Side-chain substitutions in a nanobody against a RelE/ParE family toxin

Target sequence: MKPVRFLETARDDVRREKHYYRRISPDLAKQFQHALEIAVKSAATQPLAMQVIENEIRRWPLNTFPHGVLYRNEDDFILVLAVFHPKQAPERWQSLPRT

Starting nanobody (VHH) sequence: EVQLVESGGGLVQAGGSLRLFCAASGFNVGYNRMAWLRQAPGKRREWVADISSEGITEYADSVKDRFTISRDNAKNTVSLQMNSLKPEDTAIYFCARVKRIVDWGFRVLDQTSDYWGQGTQVTVSS

A model of the two together, with the target as the first chain:
């Protein structure tokens, strides 16, 4: 399993989504966090399993939630770029760093 | 295409105020940490202030309580309100996008700034 690093903005994505789900129920926020952890660990274990979308960015889907973990397979770690919700697609995608 | 365009600089007397603007295109300022930096003649570029994607602000000690960074997501702009200006604030001011990398514990591991603009000159006379 490769080391995992995050863009700060990916951490901000997670915090924002957890806050949204916590307003619905605390259990839903916990379920989201668990699904996220599984997806990130899966990407770190098999960094090349998902196809490249563009700019070496790959997407690992969450179980039971519509989000995907956007990441890059770097030499010594995976870099999580975003936790991407389909409704955010145009604006969030445009904000991703290309290097 | 990513661009940052700084404006609002000028000549002002000590004790005066100016408001700087940074217009961004090619990305959304609301999803990024944005910063103001400045460079005085013959000196290194120094960090002035930044604002996180969540709106949390940080300031250099030399400008704390005098400068305010803010963001307008609808206009995709970042602003710097500069009050109680001093001659030592004289510099070219630059807007930047900050890339910050963290670990699982959200400890900062690396930080870099991207600049695309020419900056805007602020001159404070005594």
């Amino acid at each position: 399993m490769k080391p995992v690093r995050f863009l700060e903005t990916a951490r901000d994505d997670v915090r924002r989504e957890k806050h949204y789900y916590r307003r619905i129920s605390p259990d839903l926020a916990k379920q989201f966090q668990h699904a996220l952890e599984i997806a990130v660990k899966s990407a770190a274990t098999q960094p090349l399993a998902m196809q490249v979308i563009e700019n070496e960015i790959r997407r690992w889907p969450l179980n039971t939630f519509p989000h995907g973990v956007l990441y890059r397979n770097e030499d010594d770690f995976i870099l999580v770029l975003a936790v991407f919700h389909p409704k955010q697609a145009p604006e969030r995608w445009q904000s991703l760093p290309r290097t | 295409e990513v661009q940052l365009v700084e404006s609002g600089g000028g000549l002002v007397q000590a004790g005066g105020s100016l408001r700087l603007f940074c217009a961004a295109s090619g990305f959304n300022v609301g999803y990024n940490r944005m910063a103001w930096l400045r460079q005085a003649p013959g000196k290194r570029r120094e960090w002035v202030a930044d604002i996180s994607s969540e709106g949390i602000t940080e300031y250099a000690d030399s400008v704390k309580d005098r400068f305010t960074i803010s963001r307008d997501n609808a206009k995709n702009t970042v602003s710097l309100q500069m009050n109680s200006l001093k001659p030592e604030d004289t510099a070219i001011y630059f807007c930047a996008r900050v890339k910050r990398i963290v670990d699982w514990g959200f400890r900062v591991l690396d930080q870099t700034s991207d600049y695309w603009g020419q900056g805007t000159q602020v001159t404070v006379s005594s």

The target is a type II toxin-antitoxin system RelE/ParE family toxin from Gammaproteobacteria. Its site comprises strand residues V4 to L7 and L79, helical residues E8, T9, R11, D12, R15, R16, E37, V40, E91 and R92, and the loop from Q94 to P97. In the starting model, the nanobody's CDR3 lies along the N-terminal strand, CDR2 faces the following helix, and CDR1 reaches toward the toxin's C-terminal region. Numbering is sequential along each chain and follows no antibody scheme.

All structures and outcomes here are computational estimates, and none has been measured. Each variant is compared with its parent, the best design up to that point.

1. R100→L is far inferior to the starting design by the score. In CDR3, R100 pairs its backbone with that of target E8, lies against the glutamate and forms a salt bridge with it. Leucine cannot supply the charge, a plausible cause of the loss, although the variant gives no reliable pose to inspect.

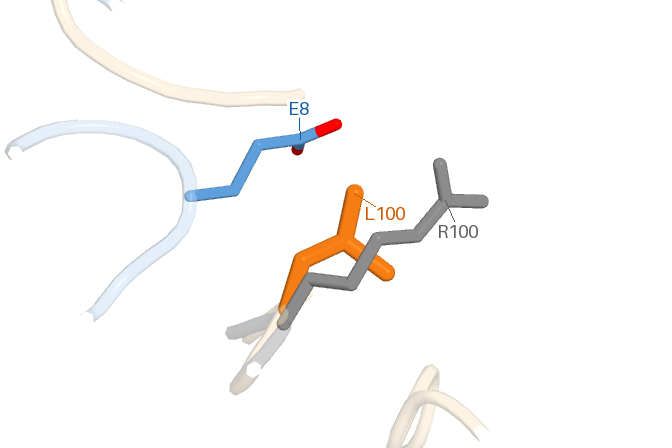
R100→L is overlaid on the parent's pose near target E8, with the old side chain gray, the new one orange and the target residue blue. Only one of the repeated predictions is pictured each time, with dashes for its possible hydrogen bonds; the description keeps to bonds found in a majority of the models.

2. W104→F is predicted to be harmful. Both aromatic side chains at this CDR3 position rest on a hydrophobic patch formed by target V4, F6 and V40. Since the partners are unchanged, the smaller phenyl ring probably covers the patch less fully than the indole.

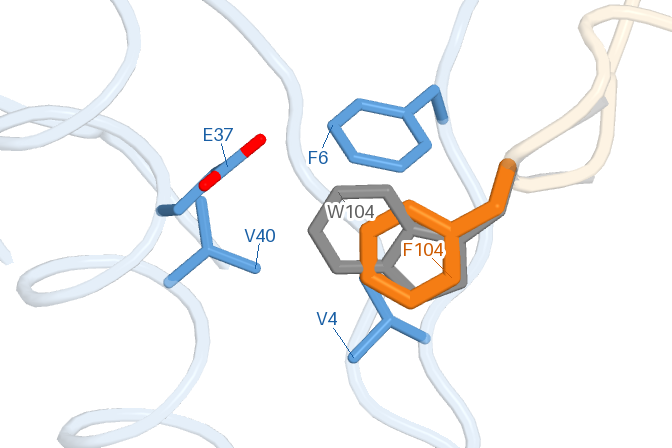
W104→F is shown with target V4, F6, E37 and V40.

3. I101→T is inferior by the score. The CDR3 isoleucine packs against target R5 and L79, whereas threonine only grazes F6, L7, E8 and L79. Elsewhere, binder K99 gains contact with target P97, and binder N28 loses its backbone hydrogen bond to target S95. A shorter, polar side chain seems a poor match for this strand surface.

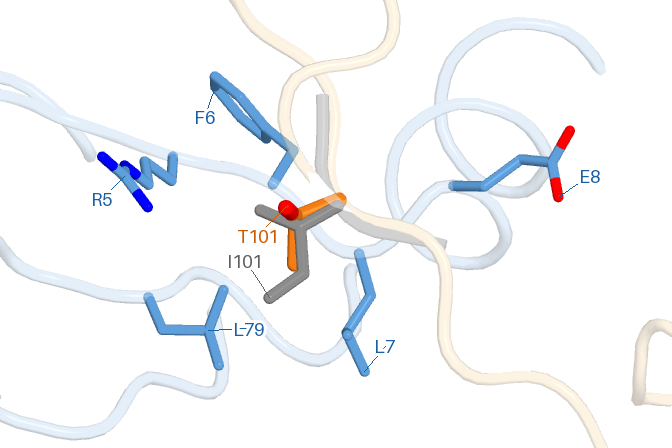
I101→T is shown with target R5, F6, L7, E8 and L79.

4. F27→A is predicted to be harmless, but brings no gain and is not kept. The CDR1 phenylalanine merely brushes target Q94 and S95, and alanine brushes Q94 alone, so the ring appears to contribute little. Binder K99 and N28 change contacts as in variant 3, suggesting that those shifts alone cost little.

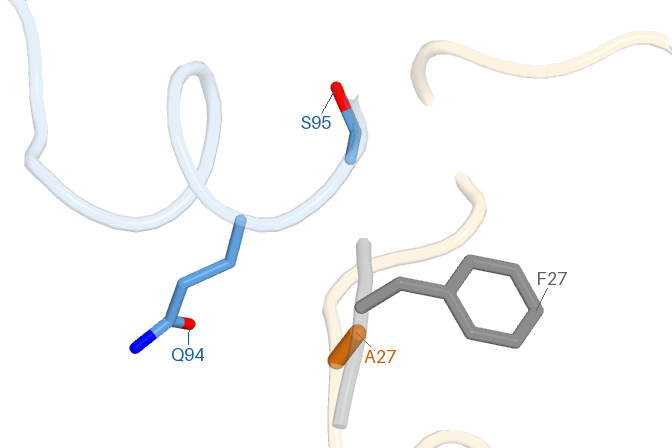
F27→A appears beside target Q94 and S95.

5. D103→Y is predicted to be very harmful. The CDR3 aspartate makes only glancing contact with target F6, yet with tyrosine the complex cannot be modelled confidently. The contacts do not explain this, though aspartate may help to shape the loop.

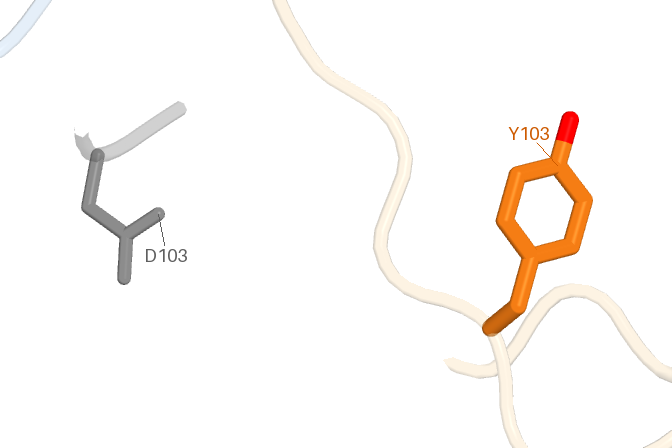
D103→Y is overlaid on the parent's pose, with no target residue near enough to draw.

6. F106→D is superior by the score. Phenylalanine at this CDR3 position leans on target R11, while aspartate forms salt bridges with both R11 and R15. These arginines lie one helical turn apart, and a carboxylate evidently complements them better than an aromatic ring. This variant becomes the parent.

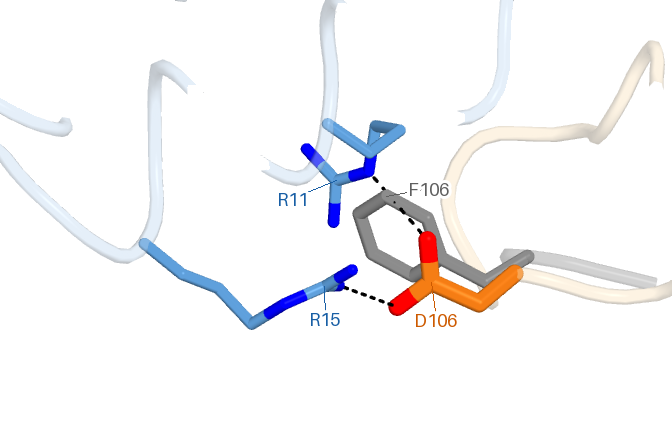
F106→D is shown with target R11 and R15.

7. R33→S is far inferior to the new parent by the score. The CDR1 arginine forms a salt bridge with target E8, which serine replaces with a hydrogen bond. A short, neutral donor thus seems insufficient, and the glutamate appears to need the charge or reach of arginine.

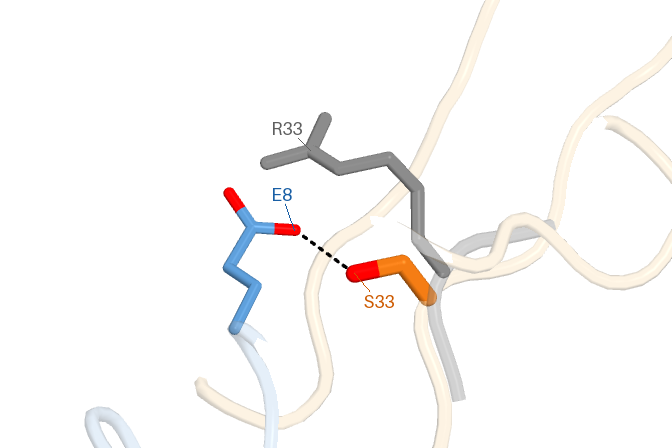
R33→S appears beside target E8.

8. N28→G leaves the score about level and is not adopted. This CDR1 residue hydrogen-bonds to target S95 through its backbone, and glycine does the same. That probably explains why the side chain is dispensable.

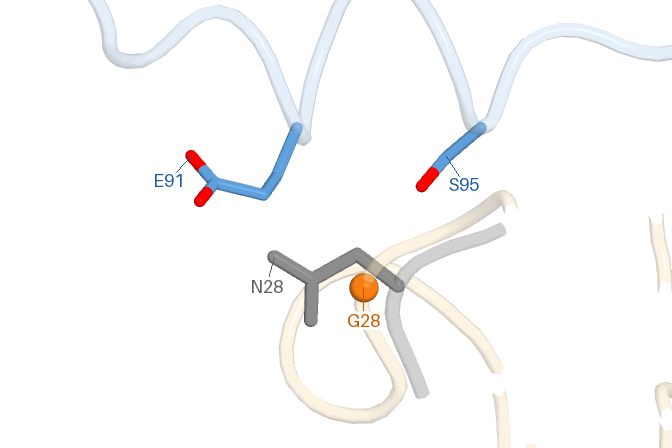
N28→G is shown with target E91 and S95.

9. V102→N is predicted to be severely harmful. The CDR3 valine makes a main-chain hydrogen bond with the backbone of target F6 and nestles against F6, E8 and R11. The asparagine variant has no dependable pose. Valine is nonpolar and favors an extended backbone, so its replacement may disturb both packing and strand pairing.

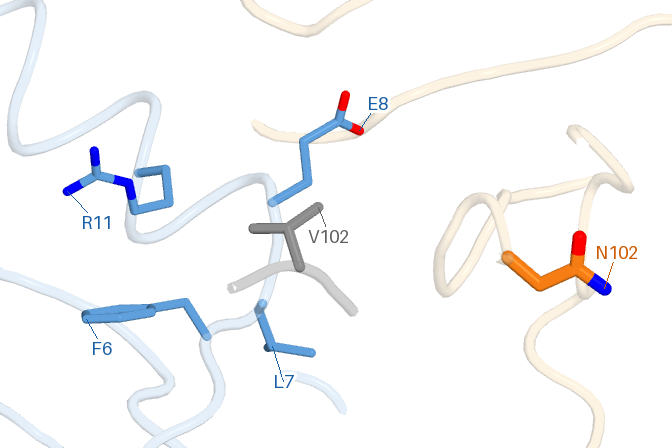
V102→N is overlaid on the parent's pose with target F6, L7, E8 and R11.

10. R100→A is greatly inferior by the score. Alanine removes most of the side chain that packs and pairs with target E8, and the nanobody's placement becomes uncertain. Alanine could in principle keep the backbone hydrogen bond, so that bond alone is probably not enough.

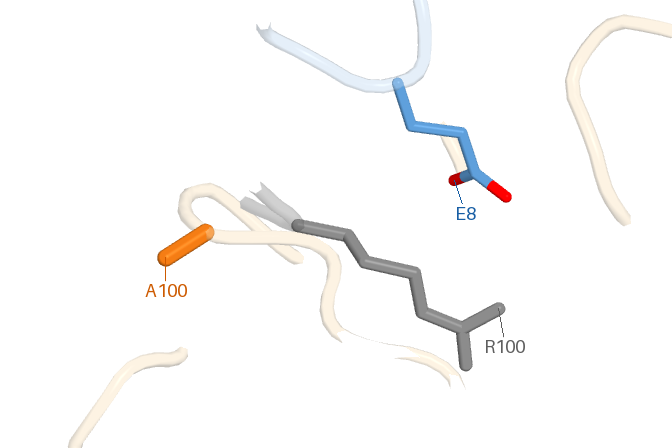
R100→A is overlaid on the parent's pose beside target E8.

11. S53→T is predicted to be harmless, with no advantage over the parent, which is retained. Serine and threonine at this CDR2 position both hydrogen-bond to target D12. The site apparently accommodates an extra methyl group while the hydroxyl remains.

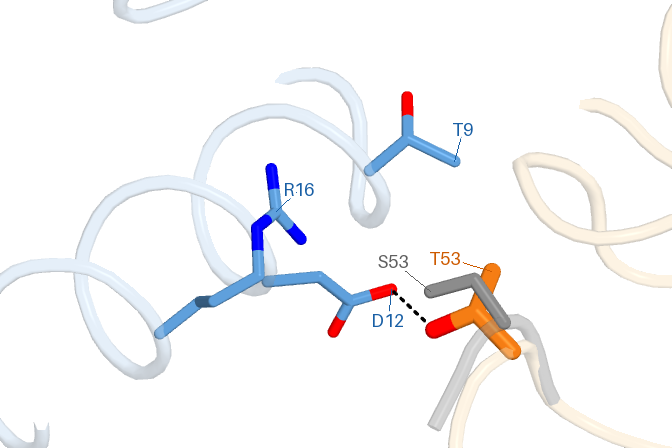
S53→T is shown with target T9, D12 and R16.

12. Y31→R is about equal to the parent by the score and is not carried forward. The CDR1 tyrosine lies against target E91, R92 and S95, whereas arginine lies against R16 and R92, close to their positive charges. Binder K99 gains contact with target P97, and binder N28 loses its bond to target S95. The new packing may offset the expected repulsion.

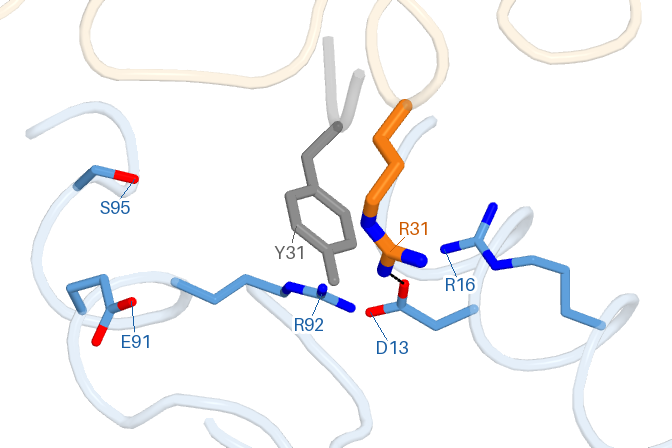
Y31→R is shown with target D13, R16, E91, R92 and S95.

13. E54→D is predicted to be neutral, and the parent stands. The shorter CDR2 side chain stops packing against target D12 but remains near its negative charge and keeps the salt bridge to target R15. Charge therefore seems to matter more than length here.

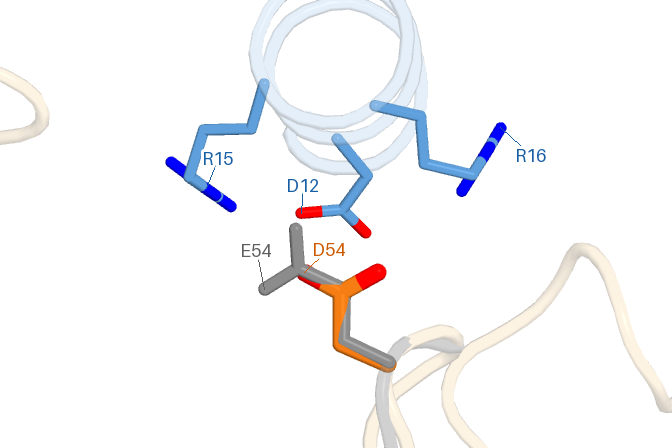
E54→D appears with target D12, R15 and R16.

14. S53→W is inferior by the score. Tryptophan still hydrogen-bonds to target D12 and adds packing against D12 and R16. However, binder E54 loses its salt bridge to target R15, and binder N28 its bond to target S95. The bulky ring may gain local contact by displacing other parts of the interface.

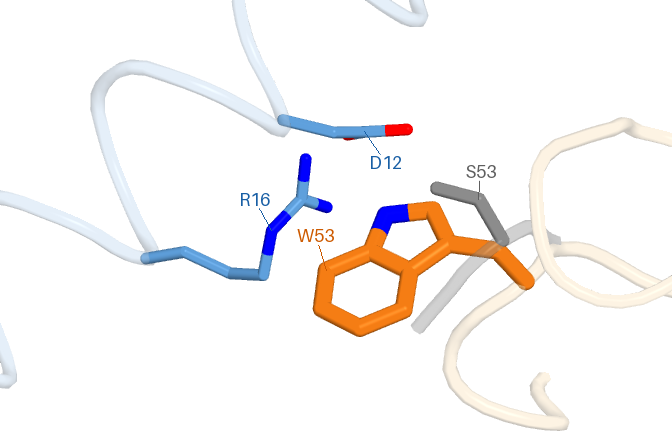
S53→W is shown with target D12 and R16.

15. R100→Y is predicted to be strongly harmful. No trustworthy pose emerges to show what becomes of the contacts with target E8. Aliphatic, small and aromatic replacements all fare badly, which points to the positive charge they lack, perhaps together with arginine's shape.

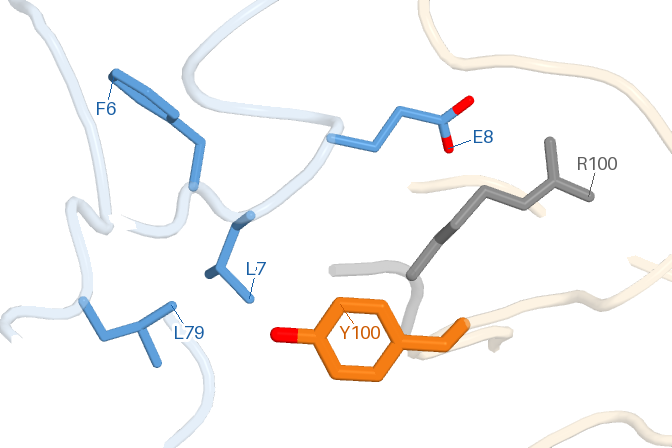
R100→Y is overlaid on the parent's pose with target F6, L7, E8 and L79.

16. D103→F is far inferior by the score. In this parent, aspartate only skims target F6 and R11, and the variant cannot be placed with confidence. Direct contacts again offer no explanation. With only aromatic replacements tested, a need for aspartate cannot be separated from an intolerance of bulk.

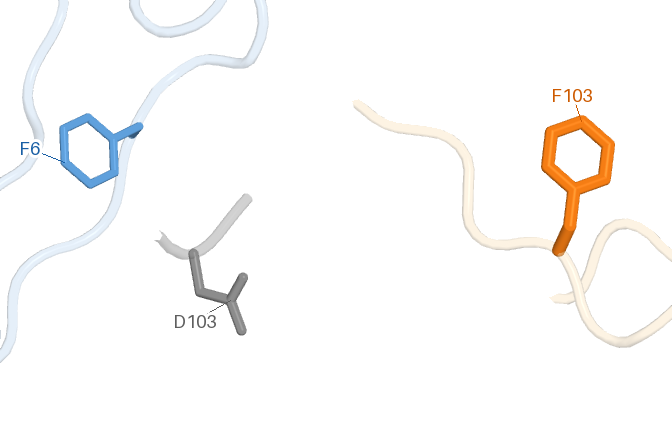
D103→F is overlaid on the parent's pose beside target F6.

17. S53→Y is predicted to be harmful. Tyrosine trades the hydrogen bond to target D12 for packing against it and bonds to target R16 instead, while binder N28 loses its bond to target S95. Taken with the threonine and tryptophan variants, this suggests that the position prefers a small side chain.

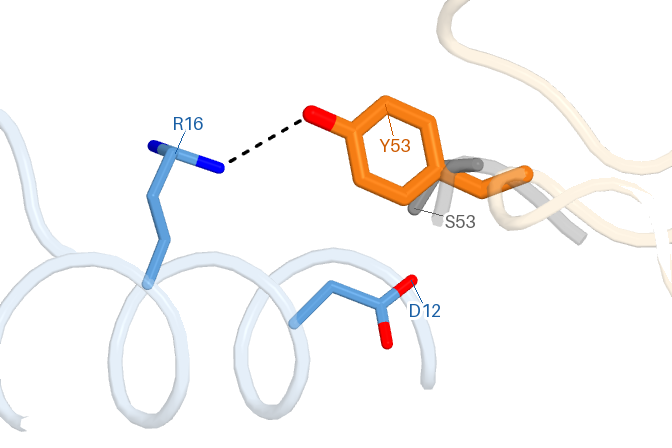
S53→Y appears with target D12 and R16.

18. K99→V is predicted to be helpful. The CDR3 lysine contacts target L7 and hydrogen-bonds to the backbone of target T99, whereas valine sits against target P97. Binder R97 gains a hydrogen bond to the backbone of target S95, as binder N28 loses its bond to that serine and binder Y31 its packing against target E91. A compact nonpolar group may seat the toxin's C-terminal loop better. V99 joins D106 in the parent.

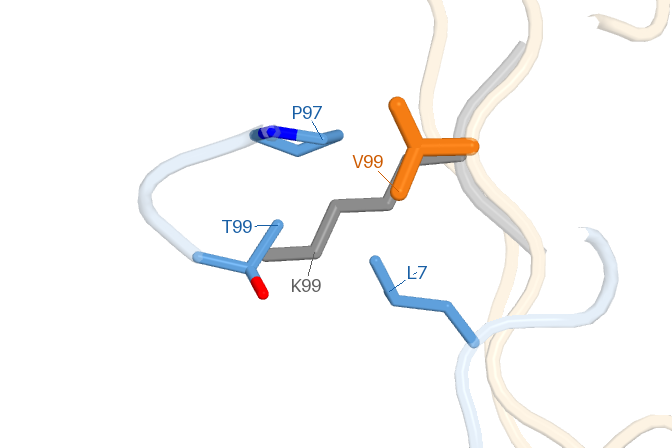
K99→V is shown with target L7, P97 and T99.

19. D110→E is superior by the score and is kept. Neither acidic residue at this CDR3 position holds a persistent contact with the target. Binder V102 gains packing against target R11, a contact also seen in an earlier parent. An indirect effect on the loop is possible, but the contacts do not establish a cause.

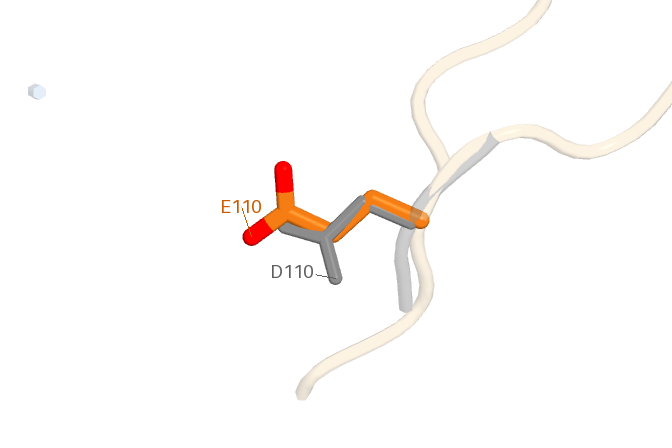
D110→E is shown with no target residue near enough to draw.

The best design combines K99→V + F106→D + D110→E. It is far superior to the starting design by the score, and its interface is predicted with confidence.

Final nanobody sequence: EVQLVESGGGLVQAGGSLRLFCAASGFNVGYNRMAWLRQAPGKRREWVADISSEGITEYADSVKDRFTISRDNAKNTVSLQMNSLKPEDTAIYFCARVVRIVDWGDRVLEQTSDYWGQGTQVTVSS

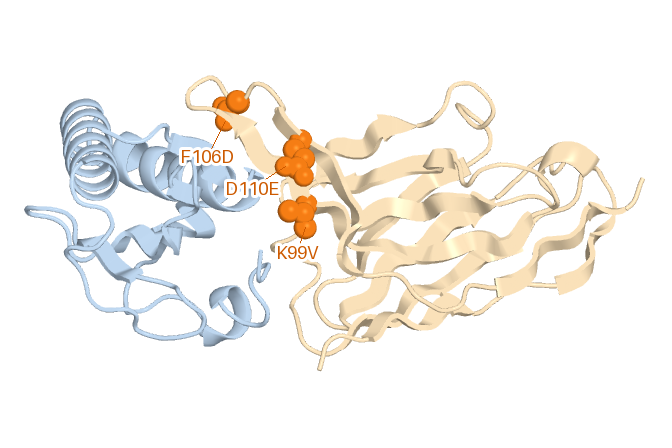
The final complex is shown with the target pale blue, the binder pale orange and the side chains that differ from the start as orange spheres.

Against this target, the predictions favor a CDR3 that pairs its backbone with target F6 and E8 and covers the adjoining surface with nonpolar side chains. On the binder, that means isoleucine at 101, valine at 102 and tryptophan at 104, with a compact valine at 99 against target P97. They also favor matched charges: binder R33 and R100 at target E8, binder D106 at target R11 and R15, and either acidic residue at binder position 54 beside target R15. Position 53 of the binder suits a small hydroxyl side chain directed at target D12. Aspartate at 103 and glutamate at 110 are preferred despite little or no direct contact, while CDR1 positions 27, 28 and 31 tolerate the substitutions tested.

The changes to avoid in the binder, according to the predictions, are removing either arginine that meets target E8, making 101 or 102 polar, shrinking the ring at 104, and placing a bulky aromatic residue at 53 or 103.